# Shaping a minibinder for a CPCC domain protein

The target is a cysteine-rich CPCC domain-containing protein from Bacillota, and the sequence used here may be just one domain of it.

Target sequence: MSKKEYKYLPEVKSREIISNQSNDEVYVKGNSPCPCCGFITIPNNGNALSYVCPVCLWEIDLFLKSDNEASDLNHGLTLIEARKNYKDYGAVLYNLKEYSREPLEKEYPNK

The binder is an 86-residue miniprotein with four helices and two strands.

Starting sequence: MEDIRRFFEVIKARAGELGISEREQRIIRRLVAAIEQGRPRVQIEPGEYLNIENLSEESRRYILRKVREDPEEALRRLLELVRSLQ

Folding the sequences together gives this model.
């Protein structure tokens, strides 16, 4: 008869290369500042665990209790370290710099 | 969200004995968080995303229930999924 299949495998439609096209995620328009770079890139009012900021590549870690705490989601970086790295070379880690992008006009925290 | 925090601890606790790489752990975490929050894409690598828009509501609820009720089994199944995508 009809089958009730095991249904939690996602259908893989595409892989997208960030350098050619911005990912058209539900959260393309952020509404909250990234705790690392400060640009308005984080969706869902900041409640976006494991979302990766497209500007600086910080992965949102909602379990951090302080800026001094090493983040398991960010290779052991603290926010203090990540912010310094962003200021120094434009990404949370130097080897991720080529995947970062400049903030869009709408991502600047001004109004 | 406490269910997700608990699941992340299970990943960390079992990674060594199950041979789960740091890369695989990141993908599993990102996948579960994206499902829970209804986000359409999951970063596999810098600049590379998996599209999960077509995951049914039924499948989302099933996955999250397993994460809550049987996190060790959920981890084994999600690891199989992640490895099948590579």
């Amino acid at each position: 008869m009809s089958k009730k299949e095991y249904k939690y495998l996602p259908e893989v439609k595409s892989r997208e290369i960030i350098s050619n096209q911005s990912n058209d995620e539900v959260y393309v328009k952020g509404n909250s500042p990234c705790p690392c770079c400060g640009f308005i890139t984080i969706p869902n009012n900041g409640n976006a665990l494991s979302y990766v900021c497209p500007v600086c590549l910080w992965e949102i870690d909602l379990f951090l209790k302080s800026d001094n705490e090493a983040s398991d989601l960010n290779h052991g970086l603290t926010l203090i370290e990540a912010r310094k790295n962003y200021k120094d070379y434009g990404a949370v880690l130097y080897n991720l710099k080529e995947y970062s992008r400049e903030p869009l006009e709408k991502e600047y925290p001004n109004k | 969200m406490e269910d997700i925090r608990r699941f992340f601890e299970v990943i960390k606790a079992r990674a060594g004995e199950l041979g789960i790489s740091e890369r695989e752990q990141r993908i599993i975490r990102r996948l579960v968080a994206a499902i829970e929050q209804g986000r359409p894409r999951v970063q596999i690598e810098p600049g590379e995303y998996l599209n999960i828009e077509n995951l049914s509501e039924e499948s989302r609820r099933y996955i999250l229930r397993k994460v809550r009720e049987d996190p060790e089994e959920a981890l084994r199944r999600l690891l199989e999924l992640v490895r099948s995508l590579q």

The site on the target spans a loop near the N-terminus, a strand from K13 to I17, and a surface that includes L49, V52, E59 and F63. All structures and outcomes here are predicted from models of the two proteins together, and none is measured.

Each round mutates the parent sequence, meaning the best design so far. Mutated positions always belong to the binder.

## 1. What happens with F to Y at position 8 and L to V at position 50?

F8, in helix 1, rests against target L49, F63 and L73, while L50, in strand 2, touches target V12. The pair comes out ahead in the prediction and is kept. Y8 holds the same partners and adds a hydrogen bond to target S50, and V50 touches target V12 and R15. The new hydroxyl may help, but the two effects cannot be separated here.

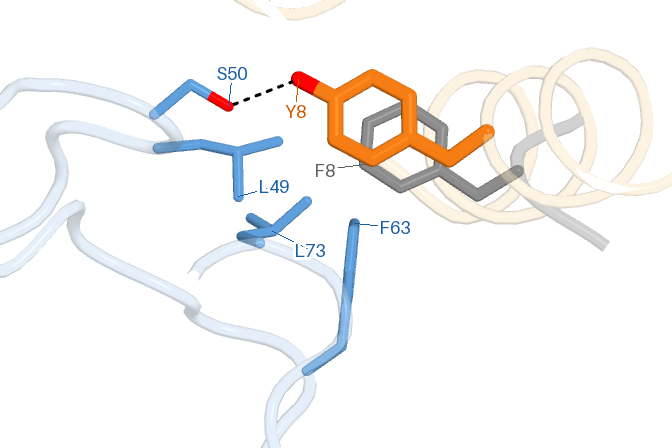
F to Y at position 8, with the old side chain in gray, the new one in orange, and target L49, S50, F63 and L73 in blue. Only one of the repeated predictions is pictured each time, with dashes for its possible hydrogen bonds; the description keeps to bonds found in a majority of the models.

## 2. How does R to K at position 29 fare?

R29, in helix 2, lies against target L73. The mutation is predicted to be tolerated, with no clear gain, so the parent sequence stays. Although the binder shifts, K29 still reaches that leucine, suggesting that either long, positive side chain can serve.

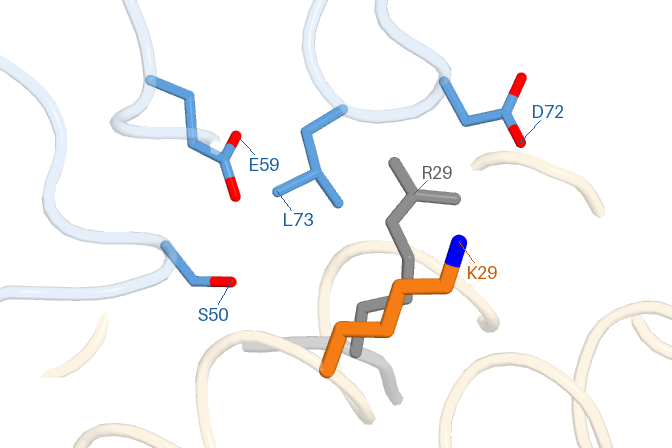
R to K at position 29, near target S50, E59, D72 and L73.

## 3. What does E to Q at positions 48 and 58 do?

E48, in strand 2, forms a salt bridge with target R15 and touches target I17. E58, in helix 3, has no consistent partner. The mutations are expected to reduce affinity and are dropped. The binder shifts, Q48 loses its hold, and Q58 only grazes target D72 and L73. Losing the charge pair is a plausible cause.

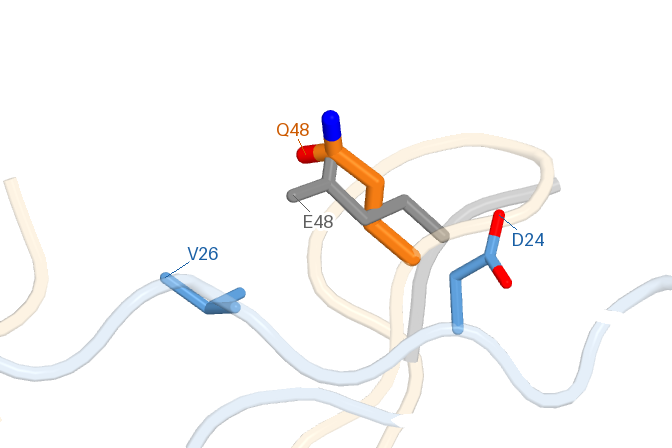
E to Q at position 48, near target D24 and V26, with the old binder overlaid on the new pose.

## 4. What about Q to L at position 37 and I to Y at position 44?

Q37, in helix 2, hydrogen-bonds to target N47 and the backbone of target L49, and touches target A48. I44, in strand 1, meets target R15. This variant comes out far ahead in the prediction and becomes the parent sequence. L37 keeps the alanine contact without the hydrogen bonds, and Y44 still meets the arginine. Better nonpolar packing at either position could be responsible, though the contacts do not explain so large a gain.

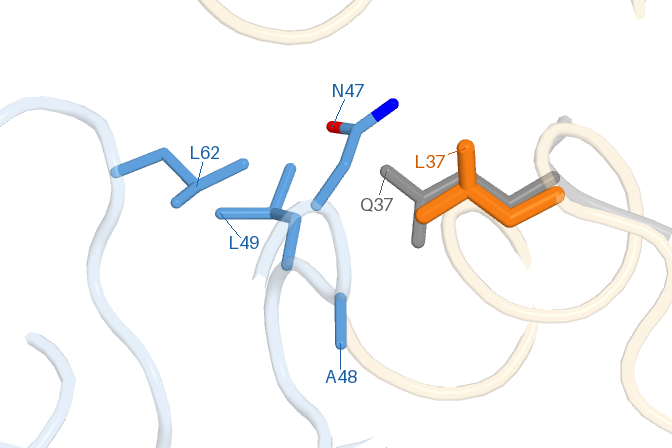
Q to L at position 37, beside target N47, A48, L49 and L62.

## 5. What follows from M to F at position 1, K to N at 12, R to W at 23 and R to M at 41?

The terminal M1 touches target L49, and K12, in helix 1, forms a salt bridge with target D72. R23, in helix 2, sits near the like-charged target R15. R41, in strand 1, bonds to the backbone of target E25 and touches target V26.

The set is predicted to be very damaging and is discarded. The binder can no longer be placed reliably, and no single mutation can be blamed.

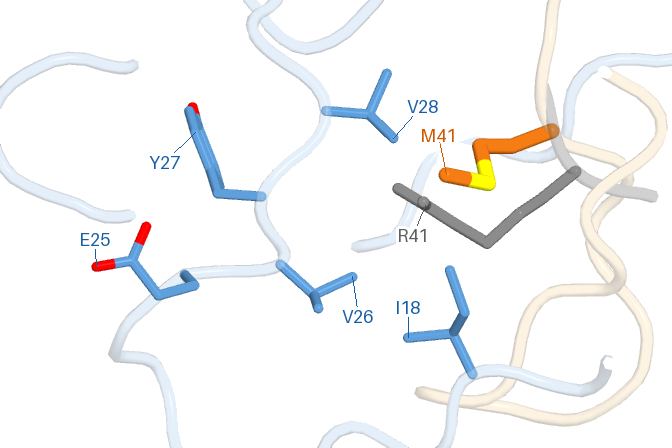
R to M at position 41, near target I18, E25, V26 and V28.

## 6. How do I to L at position 4, Y to M at 8, R to V at 39 and L to Q at 55 fare?

In helix 1, I4 touches target L49, while Y8 contacts target L49, S50, F63 and L73. In the loops, R39 bonds to the backbone of target L49 and touches target Y51, and L55 meets target P10.

Together the mutations are expected to enhance affinity, and all carry forward. L4 and M8 preserve the nonpolar contacts, V39 finds target V28, and Q55 has no stable partner. The hydrogen bond from position 8 appears dispensable, but the source of the gain is unclear.

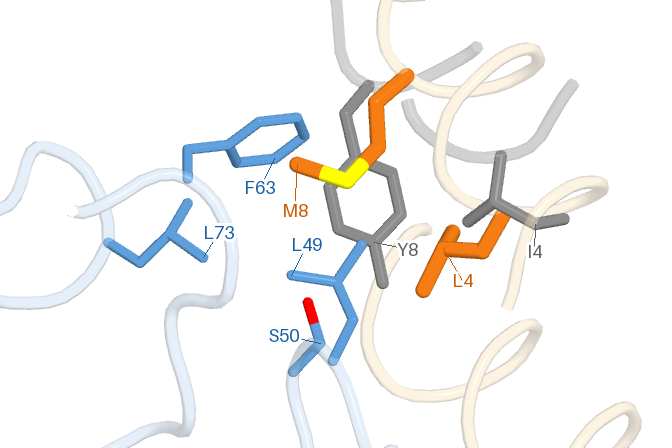
Y to M at position 8 and I to L at position 4, with target L49, S50, F63 and L73.

## 7. What happens with V to I at position 39 and Y to N at position 49?

V39 touches target V28. Y49, in strand 2, pairs backbone to backbone with target E16 and leans on target I18. The variant falls behind in the prediction and is set aside. The binder docks differently, with I39 at target V12 and N49 lacking a steady contact. The tyrosine ring may help hold the paired strands in register.

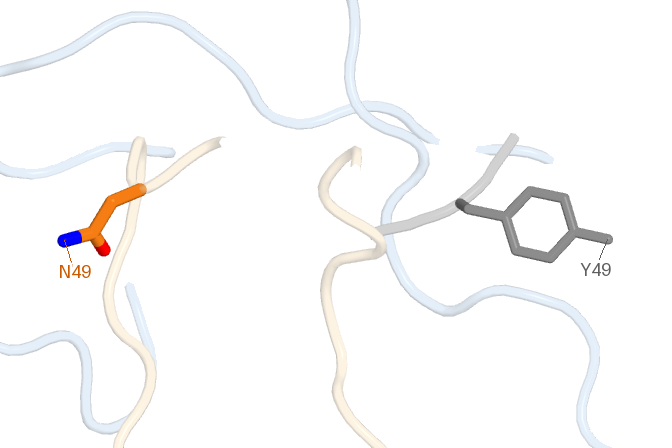
Y to N at position 49, with the old binder overlaid on the new pose and no target residue close enough to draw.

## 8. What do R to L at position 41 and R to N at position 77 do?

R41 now forms a salt bridge with target E16 and touches target V26. R77, in helix 4, lies along target Y8 and L9. The pair comes out about level in the prediction, leaving the parent sequence unchanged. L41 keeps the valine contact and N77 touches target K7, so neither arginine seems essential.

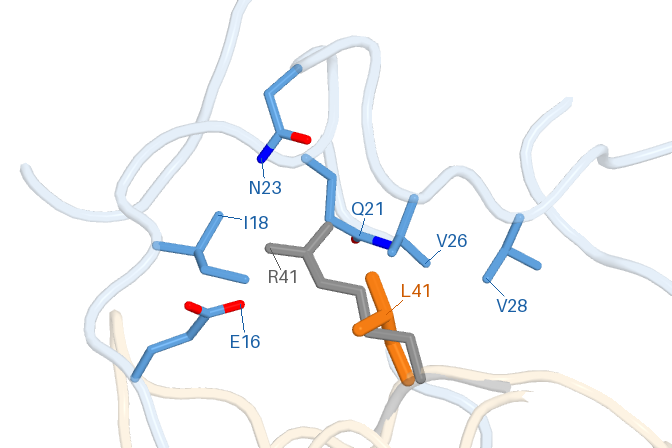
R to L at position 41, near target E16, I18, V26 and V28.

## 9. What about L to Q at position 37?

L37 nestles among target N44, A48 and Y51. Restoring glutamine is expected to reduce affinity sharply, so leucine stays. Q37 touches target A48 and bonds to the backbone of target L49, but gives up the other packing. With position 37 changed alone, the likely lesson is that this patch favors nonpolar bulk over a hydrogen bond, which also fits round 4.

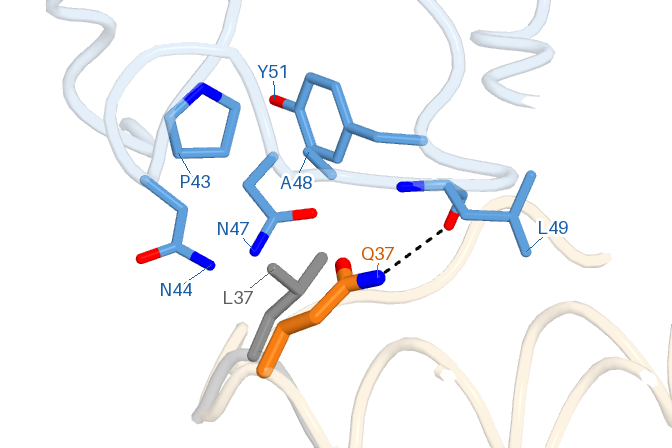
L to Q at position 37, among target N44, A48, L49 and Y51.

## 10. How does V to L at position 50 fare?

V50 touches target V12 and R15. The return to leucine is predicted to be advantageous and joins the parent sequence. L50 has the same partners, while binder L31 and E48 gain packing and some contacts with target Y8 and L9 lapse. The longer side chain may fill the space better. If so, round 1 may have gained despite its valine, although the surrounding sequence differs.

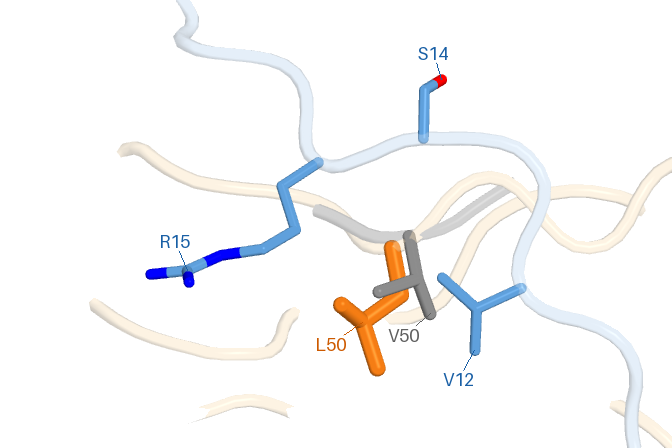
V to L at position 50, beside target V12, S14 and R15.

## 11. What follows from L to Y at position 37, Y to G at 44, L to H at 50 and E to Q at 58?

L37 contacts target N44, A48 and Y51, Y44 meets target R15, and L50 touches target V12 and R15. E58 now has a salt bridge to target K7 and a hydrogen bond to target Y8.

The combination lands far behind in the prediction and is dropped. The binder sits differently, with Y37 against target S14 and I17 and the other new residues making no lasting contact. Altering so much packing at once probably undermines the original arrangement.

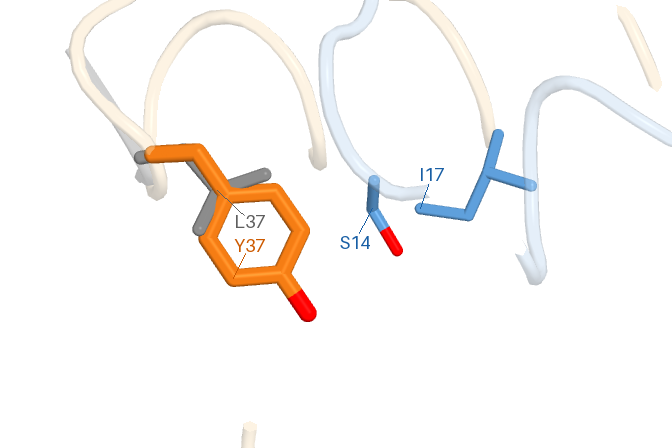
L to Y at position 37, near target S14 and I17, with the old binder overlaid on the new pose.

## 12. What happens with N to L at position 54 and Q to L at position 55?

In the loop after strand 2, N54 brushes target E11 and K13. Q55 now touches target P10 and E11, bonding to the latter's backbone. The pair is predicted to be highly damaging and is not kept. The binder shifts, bringing L54 to target E16 and L55 to target V12 and I17. Earlier parents carry L55, so position 54 or the combination may be the problem.

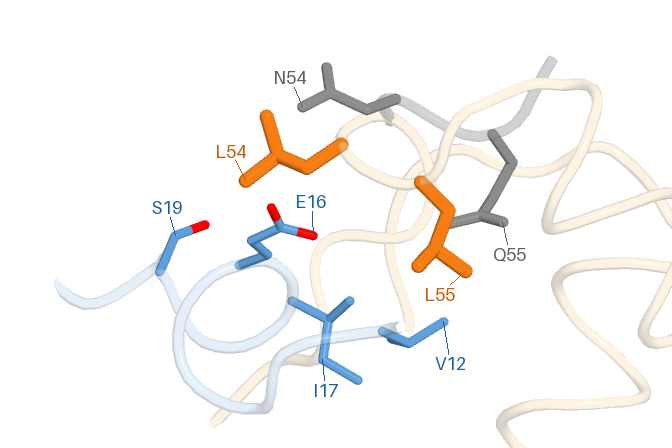
Q to L at position 55 and N to L at position 54, near target V12, E16 and I17, with the old binder overlaid on the new pose.

## 13. What does R to S at positions 5 and 30 do?

R5, in helix 1, rests on target F63. R30, in helix 2, touches target V52 and forms a salt bridge with target E59. The mutations are expected to reduce affinity greatly, and both arginines stay. No dependable binding arrangement emerges, probably because short, uncharged serine replaces neither arginine's reach nor its charge.

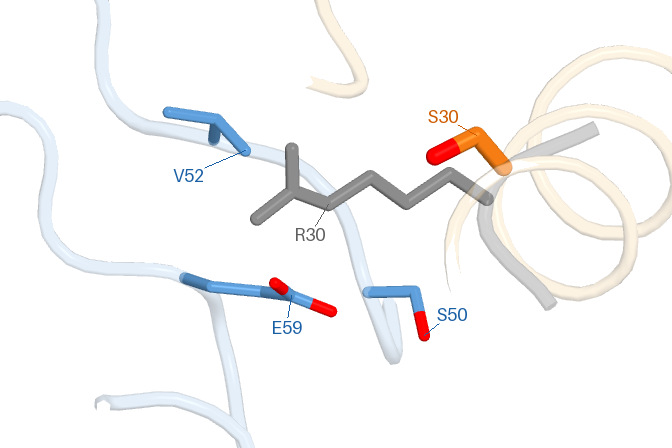
R to S at position 30, with target S50, V52 and E59.

## 14. What about N to P at position 51?

N51, in strand 2, pairs its backbone with target K13 and S14 and also hydrogen-bonds to target E16. Proline comes out far behind in the prediction and is rejected. The binder's placement becomes uncertain. Proline lacks a backbone amide hydrogen and constrains the chain, so it probably disrupts strand pairing.

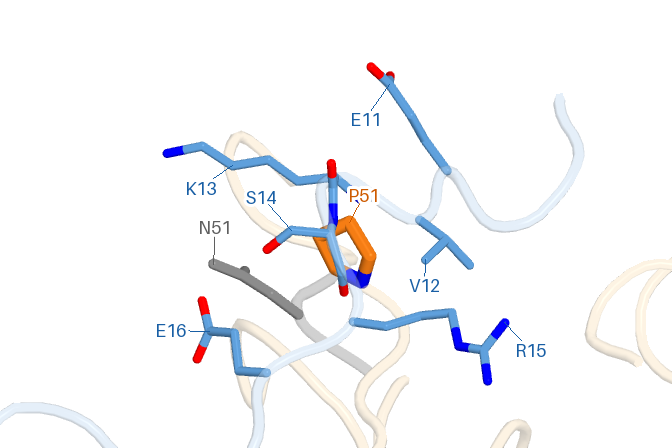
N to P at position 51, along target E11 to E16, with the variant overlaid on the earlier design's pose.

## 15. How do L to Q at position 31 and A to D at position 74 fare?

L31, in helix 2, touches target P10, and the backbone of A74, in helix 4, hydrogen-bonds to target Y6. The pair is predicted to be severely damaging and is discarded. The model offers no trustworthy complex. Polar groups at these nonpolar positions may disturb the interface or the binder's own fold.

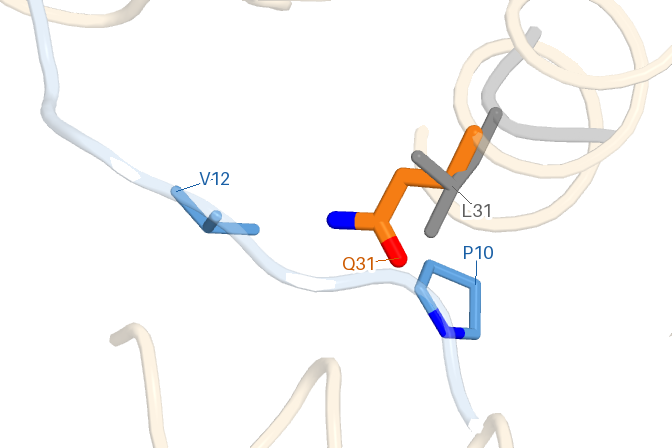
L to Q at position 31, near target P10 and V12, with the variant overlaid on the earlier design's pose.

## 16. What do Y to W at position 44 and E to D at position 53 do?

Y44 lies against target R15, and the loop residue E53 forms a salt bridge with target K13. Though conservative, the mutations are expected to reduce affinity substantially and are dropped. W44 keeps its partner, but D53 hardly reaches the lysine, and binder E58 loses target K7 and Y8. Aspartate may be too short, though the larger ring could also contribute.

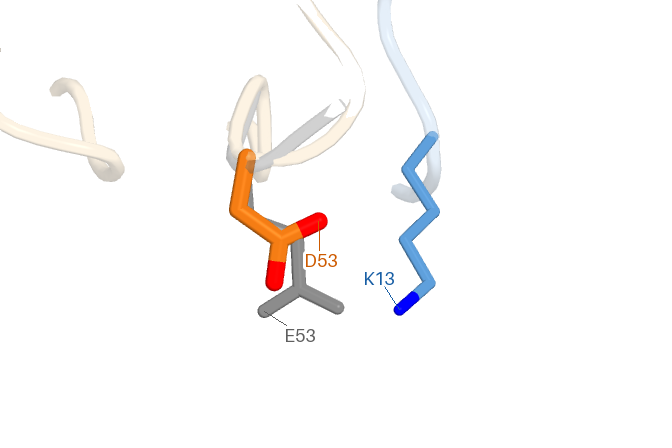
E to D at position 53, with target K13.

## 17. What happens with Q to L at position 43?

Q43, in strand 1, touches target V52. Leucine falls far behind in the prediction, so glutamine remains. The variant has no convincing position on the target. Glutamine's shape or polar tip may matter, but its contact with valine does not explain the loss.

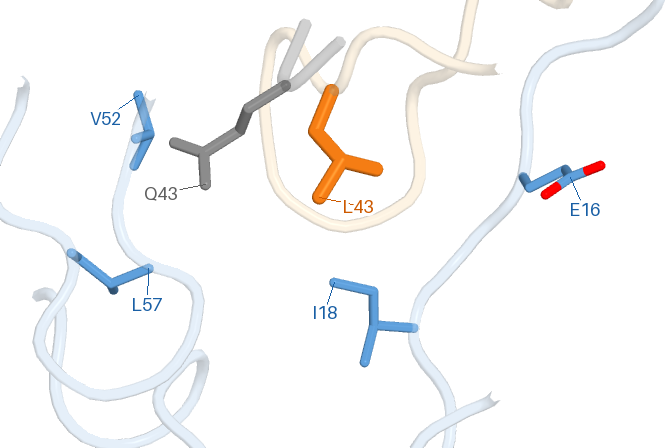
Q to L at position 43, near target E16, I18, V52 and L57, with the variant overlaid on the earlier design's pose.

## The resulting design

The best design is the parent sequence from round 10, which comes out far ahead of the start in the prediction. It carries L4, M8, L37, V39, Y44 and Q55, with position 50 back at its original leucine.

Final sequence: MEDLRRFMEVIKARAGELGISEREQRIIRRLVAAIELGVPRVQYEPGEYLNIENQSEESRRYILRKVREDPEEALRRLLELVRSLQ

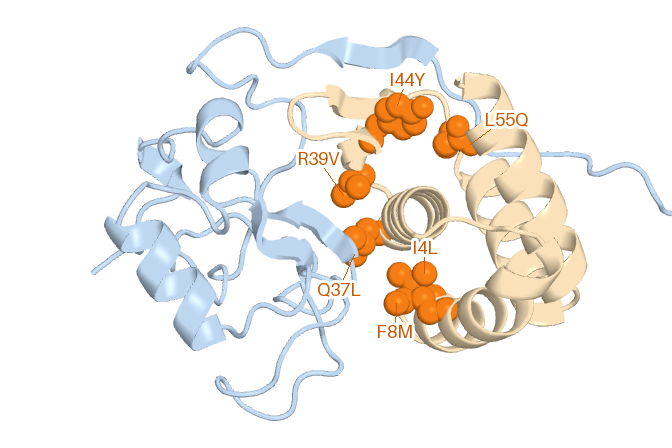
The final complex, with the target in pale blue, the binder in pale orange, and side chains that differ from the start as orange spheres.

## What this target wants from a binder

The predictions favor a binder that pairs with the target's strand, using the backbones of binder G47, Y49 and N51 along target K13 to I18. Beside that pairing, leucine is preferred to valine at position 50.

They also favor nonpolar packing on either side. The clearest case is leucine at position 37, against target N44, A48 and Y51. In the final model, binder L4 and M8 cover target L49, binder L31, I35, I63, L78 and L81 surround target P10, and binder Y44 and Y49 rest on target R15 and I18, respectively.

Long, charged side chains complete the modeled interface: binder R30 pairs with target E59, and binder E48, E53 and E58 pair with target R15, K13 and K7, respectively. Support for these comes only from combined mutations. Positions 29, 41 and 77 appear to allow some variation.

The predictions argue most directly against proline at position 51, glutamine at 37 and leucine at 43. More tentatively, they discourage shortening or neutralizing the charged side chains at 30, 48 and 53, and putting polar residues at 31 and 74.